A nanobody against a Streptomyces Fic family toxin, one substitution at a time

The starting design was a 115-residue nanobody that lay with all three CDR loops against a largely helical surface of its target, the toxin component of a Fic family toxin-antitoxin system from an unclassified Streptomyces. The target sequence may represent just one domain of that protein.

Target sequence: MEPHIDVPWILEVAQAAGANDPAPDDYGVPVSAVARHRTELFEQPVYSGPYAKAAALVHTLGRCRWLERSNLAVAAATGVMYLEATGIAVKPTRDDAVALRDLLLDPTCTAAKIATLLRSWPTAS

Starting nanobody: QVQLVESGGALVQPGGSLRLSCAASGFTVSTGFSRWYRQAPGKEREWVAGMFRAFDSISYEDSVKGRFTISRDDARNTVYLQMNSLKPEDTAVYYCNVLTLRSYWGQGTQVTVSS

Backbone model:
């Protein structure tokens, strides 16, 4: 089941996960993240399945600075919360958070690499 | 049908302790950000503590660190705030918030710290 997410929800995540209530600098970024994760080409999703869709959100929010601070933390939290909303109860550790931060800071980062990393996270079963 | 209900607010003396509870119905607390806010008279609502299951993430506003503890009981679908070493400046209405795909707020519980 694909959850409905929108820009107001991403702003709430930013307030919850961000340090000292970071102000948005560029609302175009969360707009683009929402559009990207559900985009289709020839009636097929470009990002197929919950991990690919989560990765598209994380990639956009984490690589396009749009908050005065905490962009990487907000991106990570958004990815986790999206996966949980699809029924995937991920349990990433602090080391997993560091690995995602390092990937997001890497010039070669792609949504596909992020999806691979998200798939490696432990889940509750 | 969906609600958060805070309880446990009371009048206590300085140095005392209280435990606030935030019971959820109609949704699961453990899948979201759980947060406590407070609002003192004439002041804006301020964040106090938060927890997120992922990354074992727990955080506190500086003035309550070491005195307040946020926790969760998944079996009771309830979030707690243990408040120790209470001070008059902790006097406020305390609000529970849980963020999942939606933001849920309780109605608040009054804590008064006075001699």
């Amino acid at each position: 089941m694909e959850p409905h997410i929108d820009v107001p929800w991403i702003l709430e995540v930013a307030q919850a996960a961000g340090a000292n209530d970071p102000a948005p600098d560029d609302y175009g970024v969360p707009v683009s993240a929402v559009a990207r994760h559900r985009t289709e080409l020839f009636e097929q999703p470009v990002y197929s399945g919950p991990y690919a869709k989560a990765a598209a959100l994380v990639h956009t929010l984490g690589r396009c600075r749009w908050l005065e601070r905490s962009n990487l933390a907000v991106a990570a939290a958004t990815g986790v919360m999206y996966l949980e909303a699809t029924g995937i109860a991920v349990k990433p550790t602090r080391d997993d958070a560091v690995a995602l931060r390092d990937l997001l800071l890497d010039p070669t980062c792609t949504a596909a690499k992020i999806a691979t990393l998200l798939r490696s996270w432990p889940t509750a079963s | 049908q969906v609600q958060l209900v805070e309880s446990g607010g009371a009048l206590v003396q300085p140095g005392g302790s209280l435990r606030l509870s935030c019971a959820a119905s109609g949704f699961t607390v453990s899948t979201g950000f759980s947060r406590w806010y407070r609002q003192a008279p004439g002041k804006e609502r301020e964040w106090v503590a938060g927890m997120f299951r992922a990354f074992d993430s727990i955080s506190y506003e500086d003035s309550v660190k070491g005195r307040f503890t946020i926790s969760r009981d998944d079996a009771r679908n309830t979030v707690y705030l243990q408040m120790n070493s209470l001070k008059p400046e902790d006097t406020a209405v305390y609000y529970c918030n849980v963020l999942t795909l939606r933001s849920y707020w309780g109605q608040g519980t009054q804590v008064t710290v006075s001699s």

All structures and effects on binding described here were computed, and none was measured. Residues are numbered sequentially along each chain, without an antibody numbering scheme.

In CDR1, F33 rested against the target's A16, A17, A77 and M81, while R35 touched A16 and formed a salt bridge with E12. In CDR2, F52, A54 and F55 covered a nonpolar stretch around the target's V80 and P92, and R53 lay near the like-charged K91. In CDR3, L99 met the target's E12, V13 and M81, T100 hydrogen bonded through its backbone to W9, and L101 touched P3, W9 and A85. Each candidate carried one substitution in the nanobody and was compared with the parent, the best design up to that point.

The first candidate, T100Y in CDR3, had weaker predicted binding. Tyrosine kept the backbone hydrogen bond to the target's W9 and added contact with A85, but the nanobody's neighboring L101 lost its contact with W9. The ring may have gained its place at that neighbor's expense.

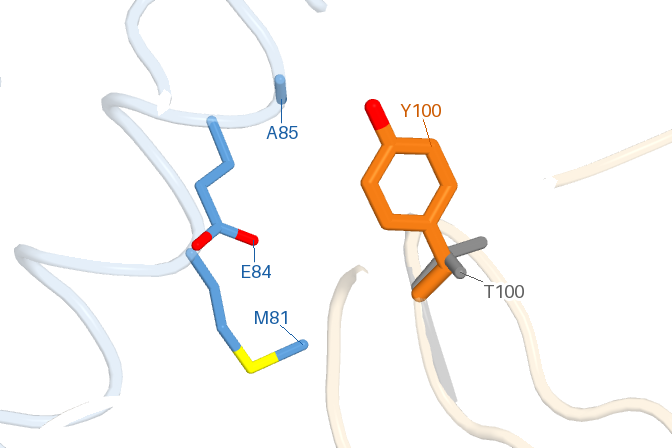
T100Y beside target M81, E84 and A85, with the old side chain gray, the new one orange and target residues blue, as in all the close-ups. In every panel, a dashed line is a polar contact in that particular model; the description keeps to bonds found in a majority of the models.

With R35M in CDR1, predicted binding was stronger. Methionine gave up the salt bridge to the target's E12 but still touched A16. Two hydrogen bonds appeared elsewhere, from the nanobody's G32 backbone to target E84 and from its S103 to target E12. A flexible, uncharged side chain plausibly suited the alanine surface and let the loops settle, outweighing the lost charge pair. This candidate became the parent.

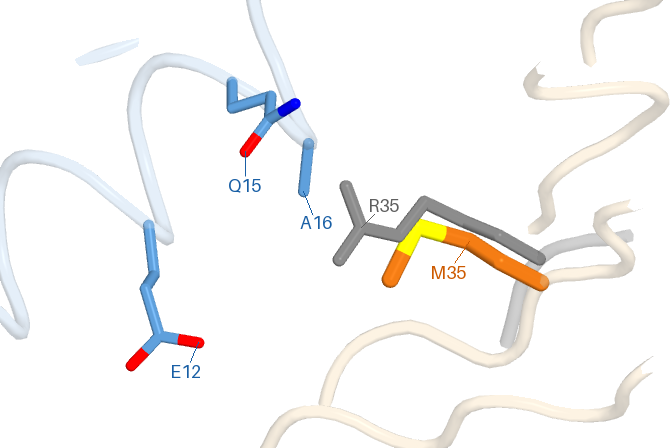
R35M with target E12, Q15 and A16.

L99I in CDR3 was predicted to be very harmful. Isoleucine still reached the target's E12 and M81 but lost V13, and the bond from nanobody G32 to target E84 disappeared. Isoleucine is as large as leucine but branches nearer the backbone, so the trouble was probably shape.

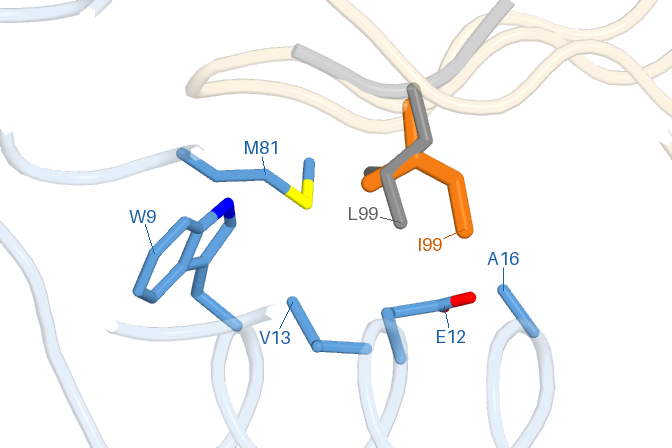
L99I among target W9, E12, V13, A16 and M81.

Predicted binding was much weaker after F33P in CDR1. Proline touched the target's A16 and M81 but no longer reached A17 or A77. The nanobody also lost the hydrogen bonds from its G32 to E84 and from its F55 backbone to P92. Both the shorter reach and proline's constraint on the backbone could have contributed.

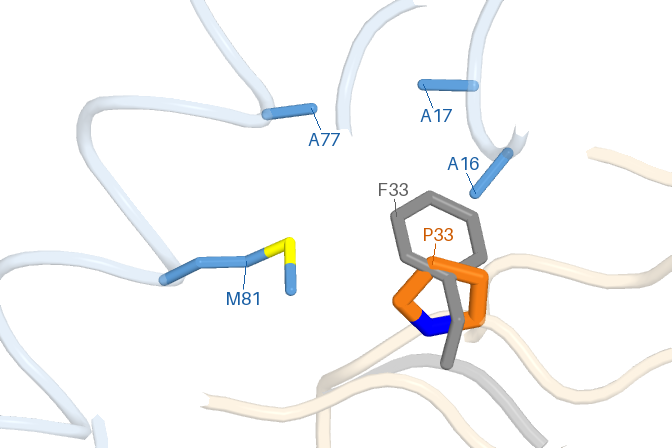
F33P facing target A16, A17, A77 and M81.

L99Y was predicted to do great harm. Leucine had fitted against the target's E12, V13 and M81, whereas the tyrosine candidate could not be placed reliably on the target at all. A long, rigid ring may have been too much for this space, though no dependable contacts were available to show it.

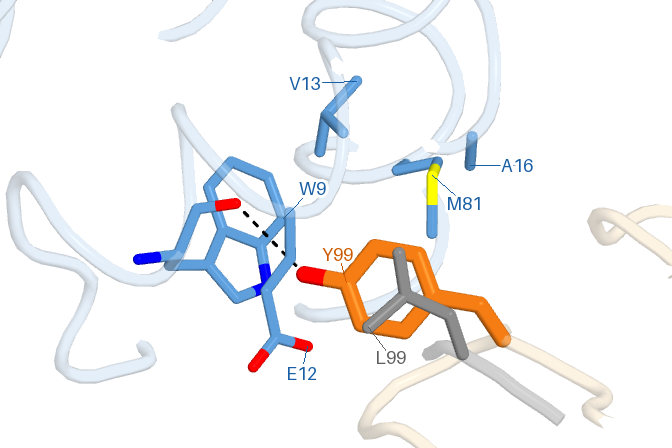
L99Y with target W9, E12, V13, A16 and M81.

In CDR2, F52I made predicted binding far weaker. Phenylalanine had covered the target's A77, V80 and M81, and with isoleucine the modelled arrangement became uncertain. Since both are hydrophobic, the ring's breadth or flatness probably mattered.

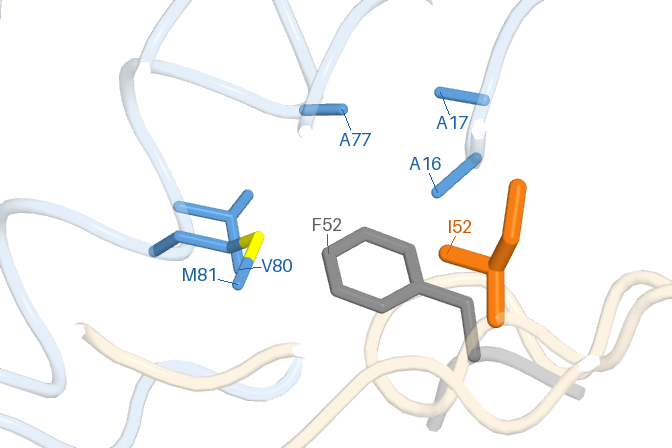
F52I near target A16, A17, A77, V80 and M81.

The substitution T31Y in CDR1 was predicted to be harmful. The parent's threonine lay against the target's E84, and so did tyrosine. The added bulk found no new partner, but the contacts did not explain the decline.

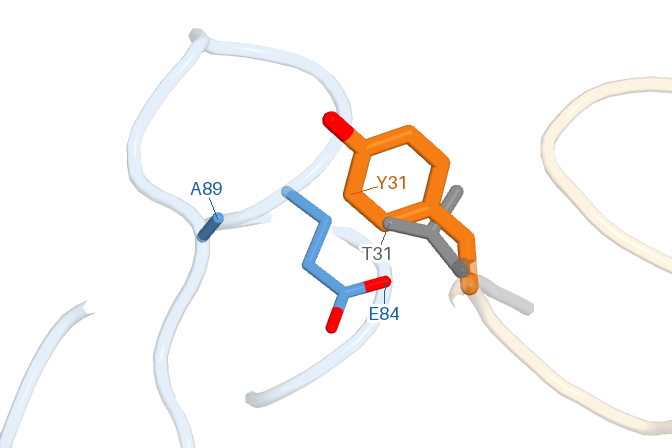
T31Y beside target E84 and A89.

At the same position, T31V was predicted to be harmless, with binding about unchanged. Valine has nearly the shape of threonine and kept the contact with the target's E84, suggesting that the hydroxyl contributed little. With no clear gain, the parent retained threonine.

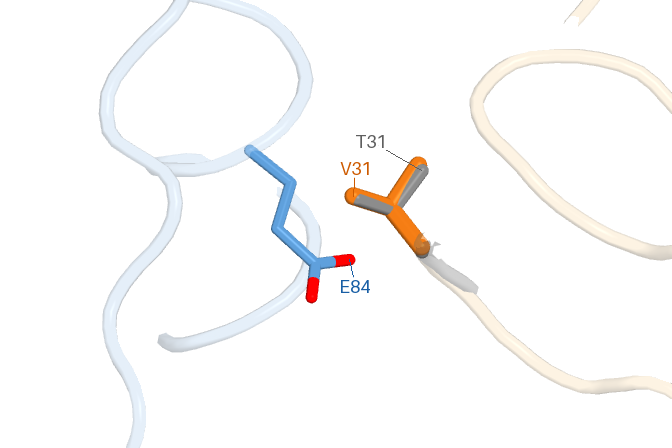
T31V beside target E84.

F33V gave much weaker predicted binding. Like proline, valine kept the target's A16 and M81 while losing A17 and A77. The nanobody's G32 and F55 again lost their backbone hydrogen bonds, and F55 also parted from target W121. Similar damage from two smaller residues suggested that the ring's reach helped seat both CDR1 and CDR2.

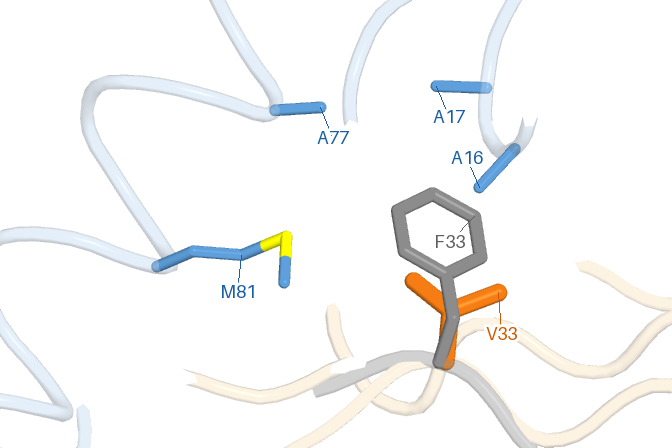
F33V facing target A16, A17, A77 and M81.

The candidate with L99R was predicted to bind far more weakly. Arginine hydrogen bonded to the target's Q15 and the backbone of E12, and lay along Q15, abandoning V13 and M81. The nanobody's T31 and G32 lost hold of target E84, and its S103 lost the bond to E12. New polar contacts apparently could not replace a well-fitted hydrophobic side chain.

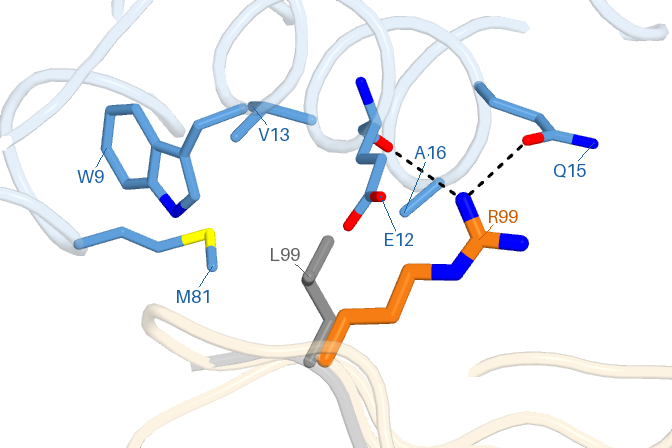
L99R with target W9, E12, V13, Q15, A16 and M81.

F55L in CDR2 left predicted binding about the same. Leucine kept the target's P92 and A97 but lost A76, V80, W121 and the backbone hydrogen bond to P92. The nanobody's A54 also left V80 and P92, while its framework W47 gained contact with target A19. The nanobody may have shifted and recovered in one place what it lost in another. The parent kept phenylalanine.

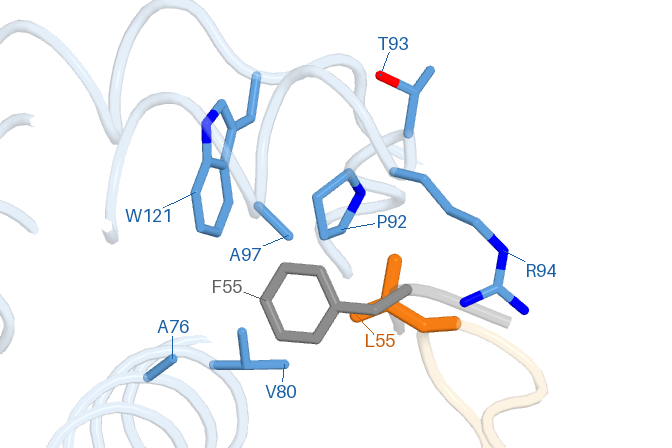
F55L among target A76, V80, P92, T93, R94, A97 and W121.

F52P was predicted to be severely harmful. The ring that had covered the target's A77, V80 and M81 was gone, and no trustworthy binding position emerged. Proline might also have distorted CDR2, but the similar result with isoleucine pointed to the missing ring as a shared cause.

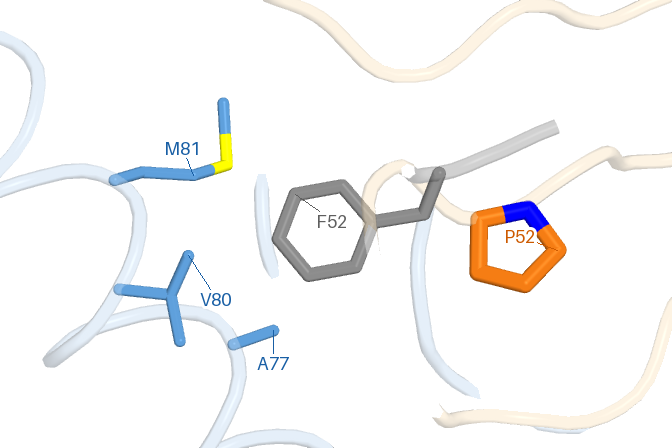
F52P near target A77, V80 and M81.

With F33R, predicted binding fell sharply, and the nanobody's placement was unreliable. Phenylalanine had occupied a nonpolar patch made of the target's A16, A17, A77 and M81. Arginine has length, but its charge would probably be costly to bury there.

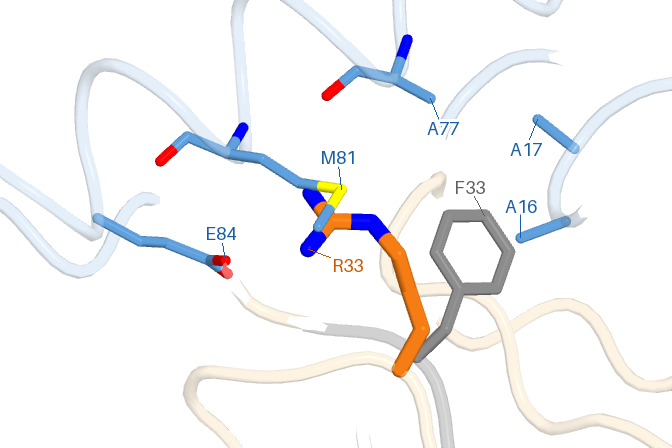
F33R laid onto the parent's pose, with target A16, A17, A77, M81 and E84.

M35W made predicted binding much weaker. Tryptophan still touched the target's A16, but the hydrogen bonds that had arrived with methionine, from nanobody G32 to E84 and from nanobody S103 to E12, both vanished. Its rigid bulk may have kept the surfaces from settling together.

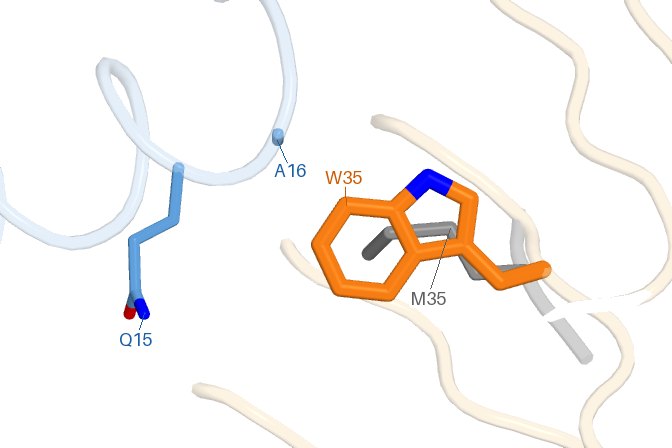
M35W beside target Q15 and A16.

T31E was predicted to be harmful. Glutamate kept threonine's contact with the target's E84 but brought two negative charges close together, and the nanobody's adjacent G32 lost its bond to that residue. Repulsion was a likely cause, although the tyrosine result suggested that size could also matter here.

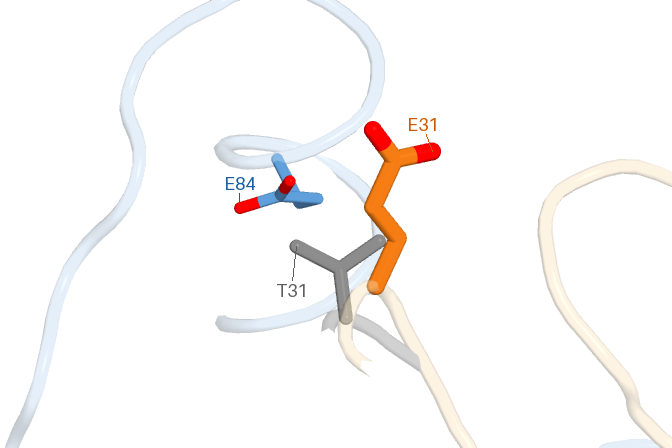
T31E beside target E84.

For S103Y in CDR3, the prediction was far weaker binding. Serine had hydrogen bonded to the target's E12, whereas tyrosine merely lay against it. The lost bond may have contributed, as may the difficulty of fitting a large ring beside a charged side chain.

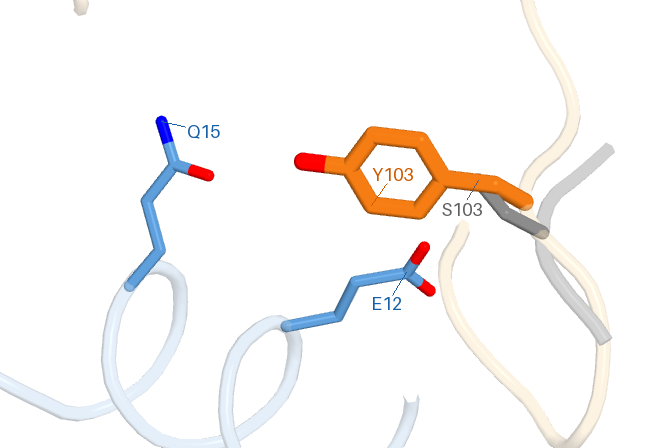
S103Y near target E12 and Q15.

T100Q was predicted to be helpful. Glutamine preserved the backbone hydrogen bond to the target's W9, and the nanobody's S103 lost its bond to target E12. The contacts did not explain the gain, but they did suggest that the S103 bond was dispensable and that bulk was the likelier problem in S103Y. This candidate, carrying R35M and T100Q, became the parent.

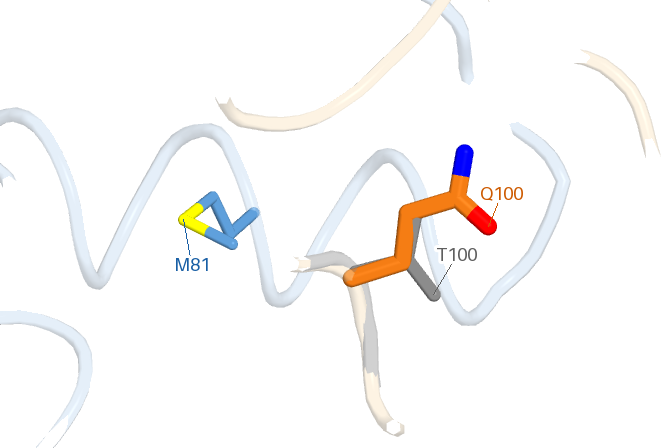
T100Q near target M81.

Predicted binding was far weaker with F55S, which left the nanobody without a dependable position on the target. Phenylalanine had touched the target's A76, V80, P92, A97 and W121. Leucine had been tolerated here in the previous parent, so small, polar serine probably supplied too little hydrophobic surface.

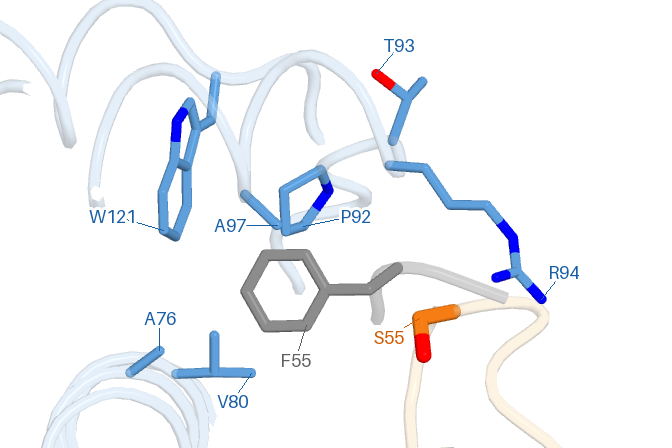
F55S laid onto the parent's pose, with target A76, V80, P92, T93, R94, A97 and W121.

R53S in CDR2 gave stronger predicted binding. In this parent, arginine formed a salt bridge with the target's E84, and serine replaced it with a hydrogen bond to the same residue. Arginine had lain near the target's K91 in the starting design, so a short, neutral side chain may have kept hold of E84 while avoiding positive charge near that lysine. The substitution was carried forward.

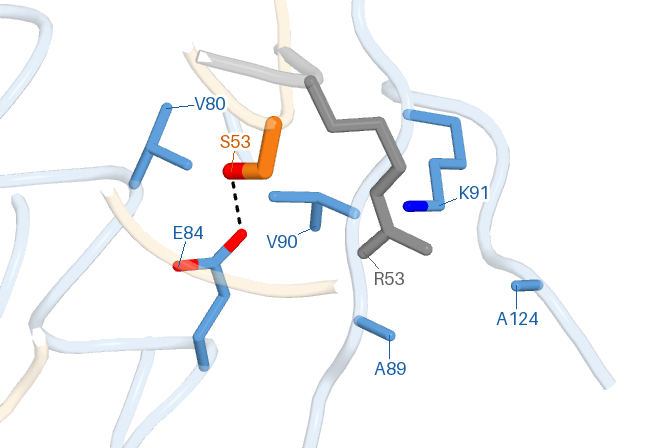
R53S with target V80, E84, A89, V90, K91 and A124.

The best design overall combined R35M, T100Q and R53S. Its predicted binding was much stronger than that of the starting design, and its interface was modelled with confidence.

Final nanobody: QVQLVESGGALVQPGGSLRLSCAASGFTVSTGFSMWYRQAPGKEREWVAGMFSAFDSISYEDSVKGRFTISRDDARNTVYLQMNSLKPEDTAVYYCNVLQLRSYWGQGTQVTVSS

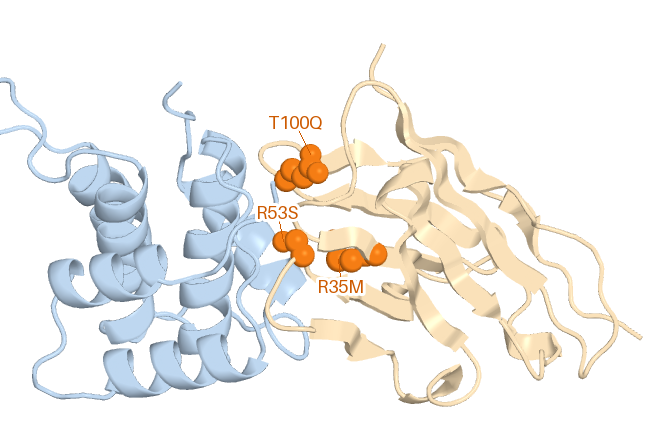
The whole final complex, with the target pale blue, the nanobody pale orange and the side chains that differ from the start as orange spheres.

Against this target, the predictions favored a closely fitted hydrophobic center. The nanobody's F33 covered the target's A16, A17, A77 and M81, its F52 covered A77, V80 and M81, and its L99 lay against E12 and M81. Every replacement tried at these positions was predicted to be very harmful, which argued for keeping both rings and the leucine. Nanobody position 55, facing the target's P92 and A97, needed a sizable hydrophobic side chain, either phenylalanine or leucine.

Around that center, the predictions favored uncharged side chains of modest bulk: methionine at nanobody position 35 against target A16, glutamine at 100 with its backbone bonded to target W9, and, beside target E84, serine at 53 and threonine or valine at 31. The backbone bond from nanobody G32 to target E84 was missing in many weaker candidates and seemed a useful sign of good seating. The changes to avoid were large rings at nanobody positions 31, 35, 99, 100 and 103, arginine in the hydrophobic center, and negative charge next to the target's E84. A salt bridge was not in itself a reason to keep a residue, since predicted binding improved both times a bridging arginine gave way to a smaller, neutral side chain.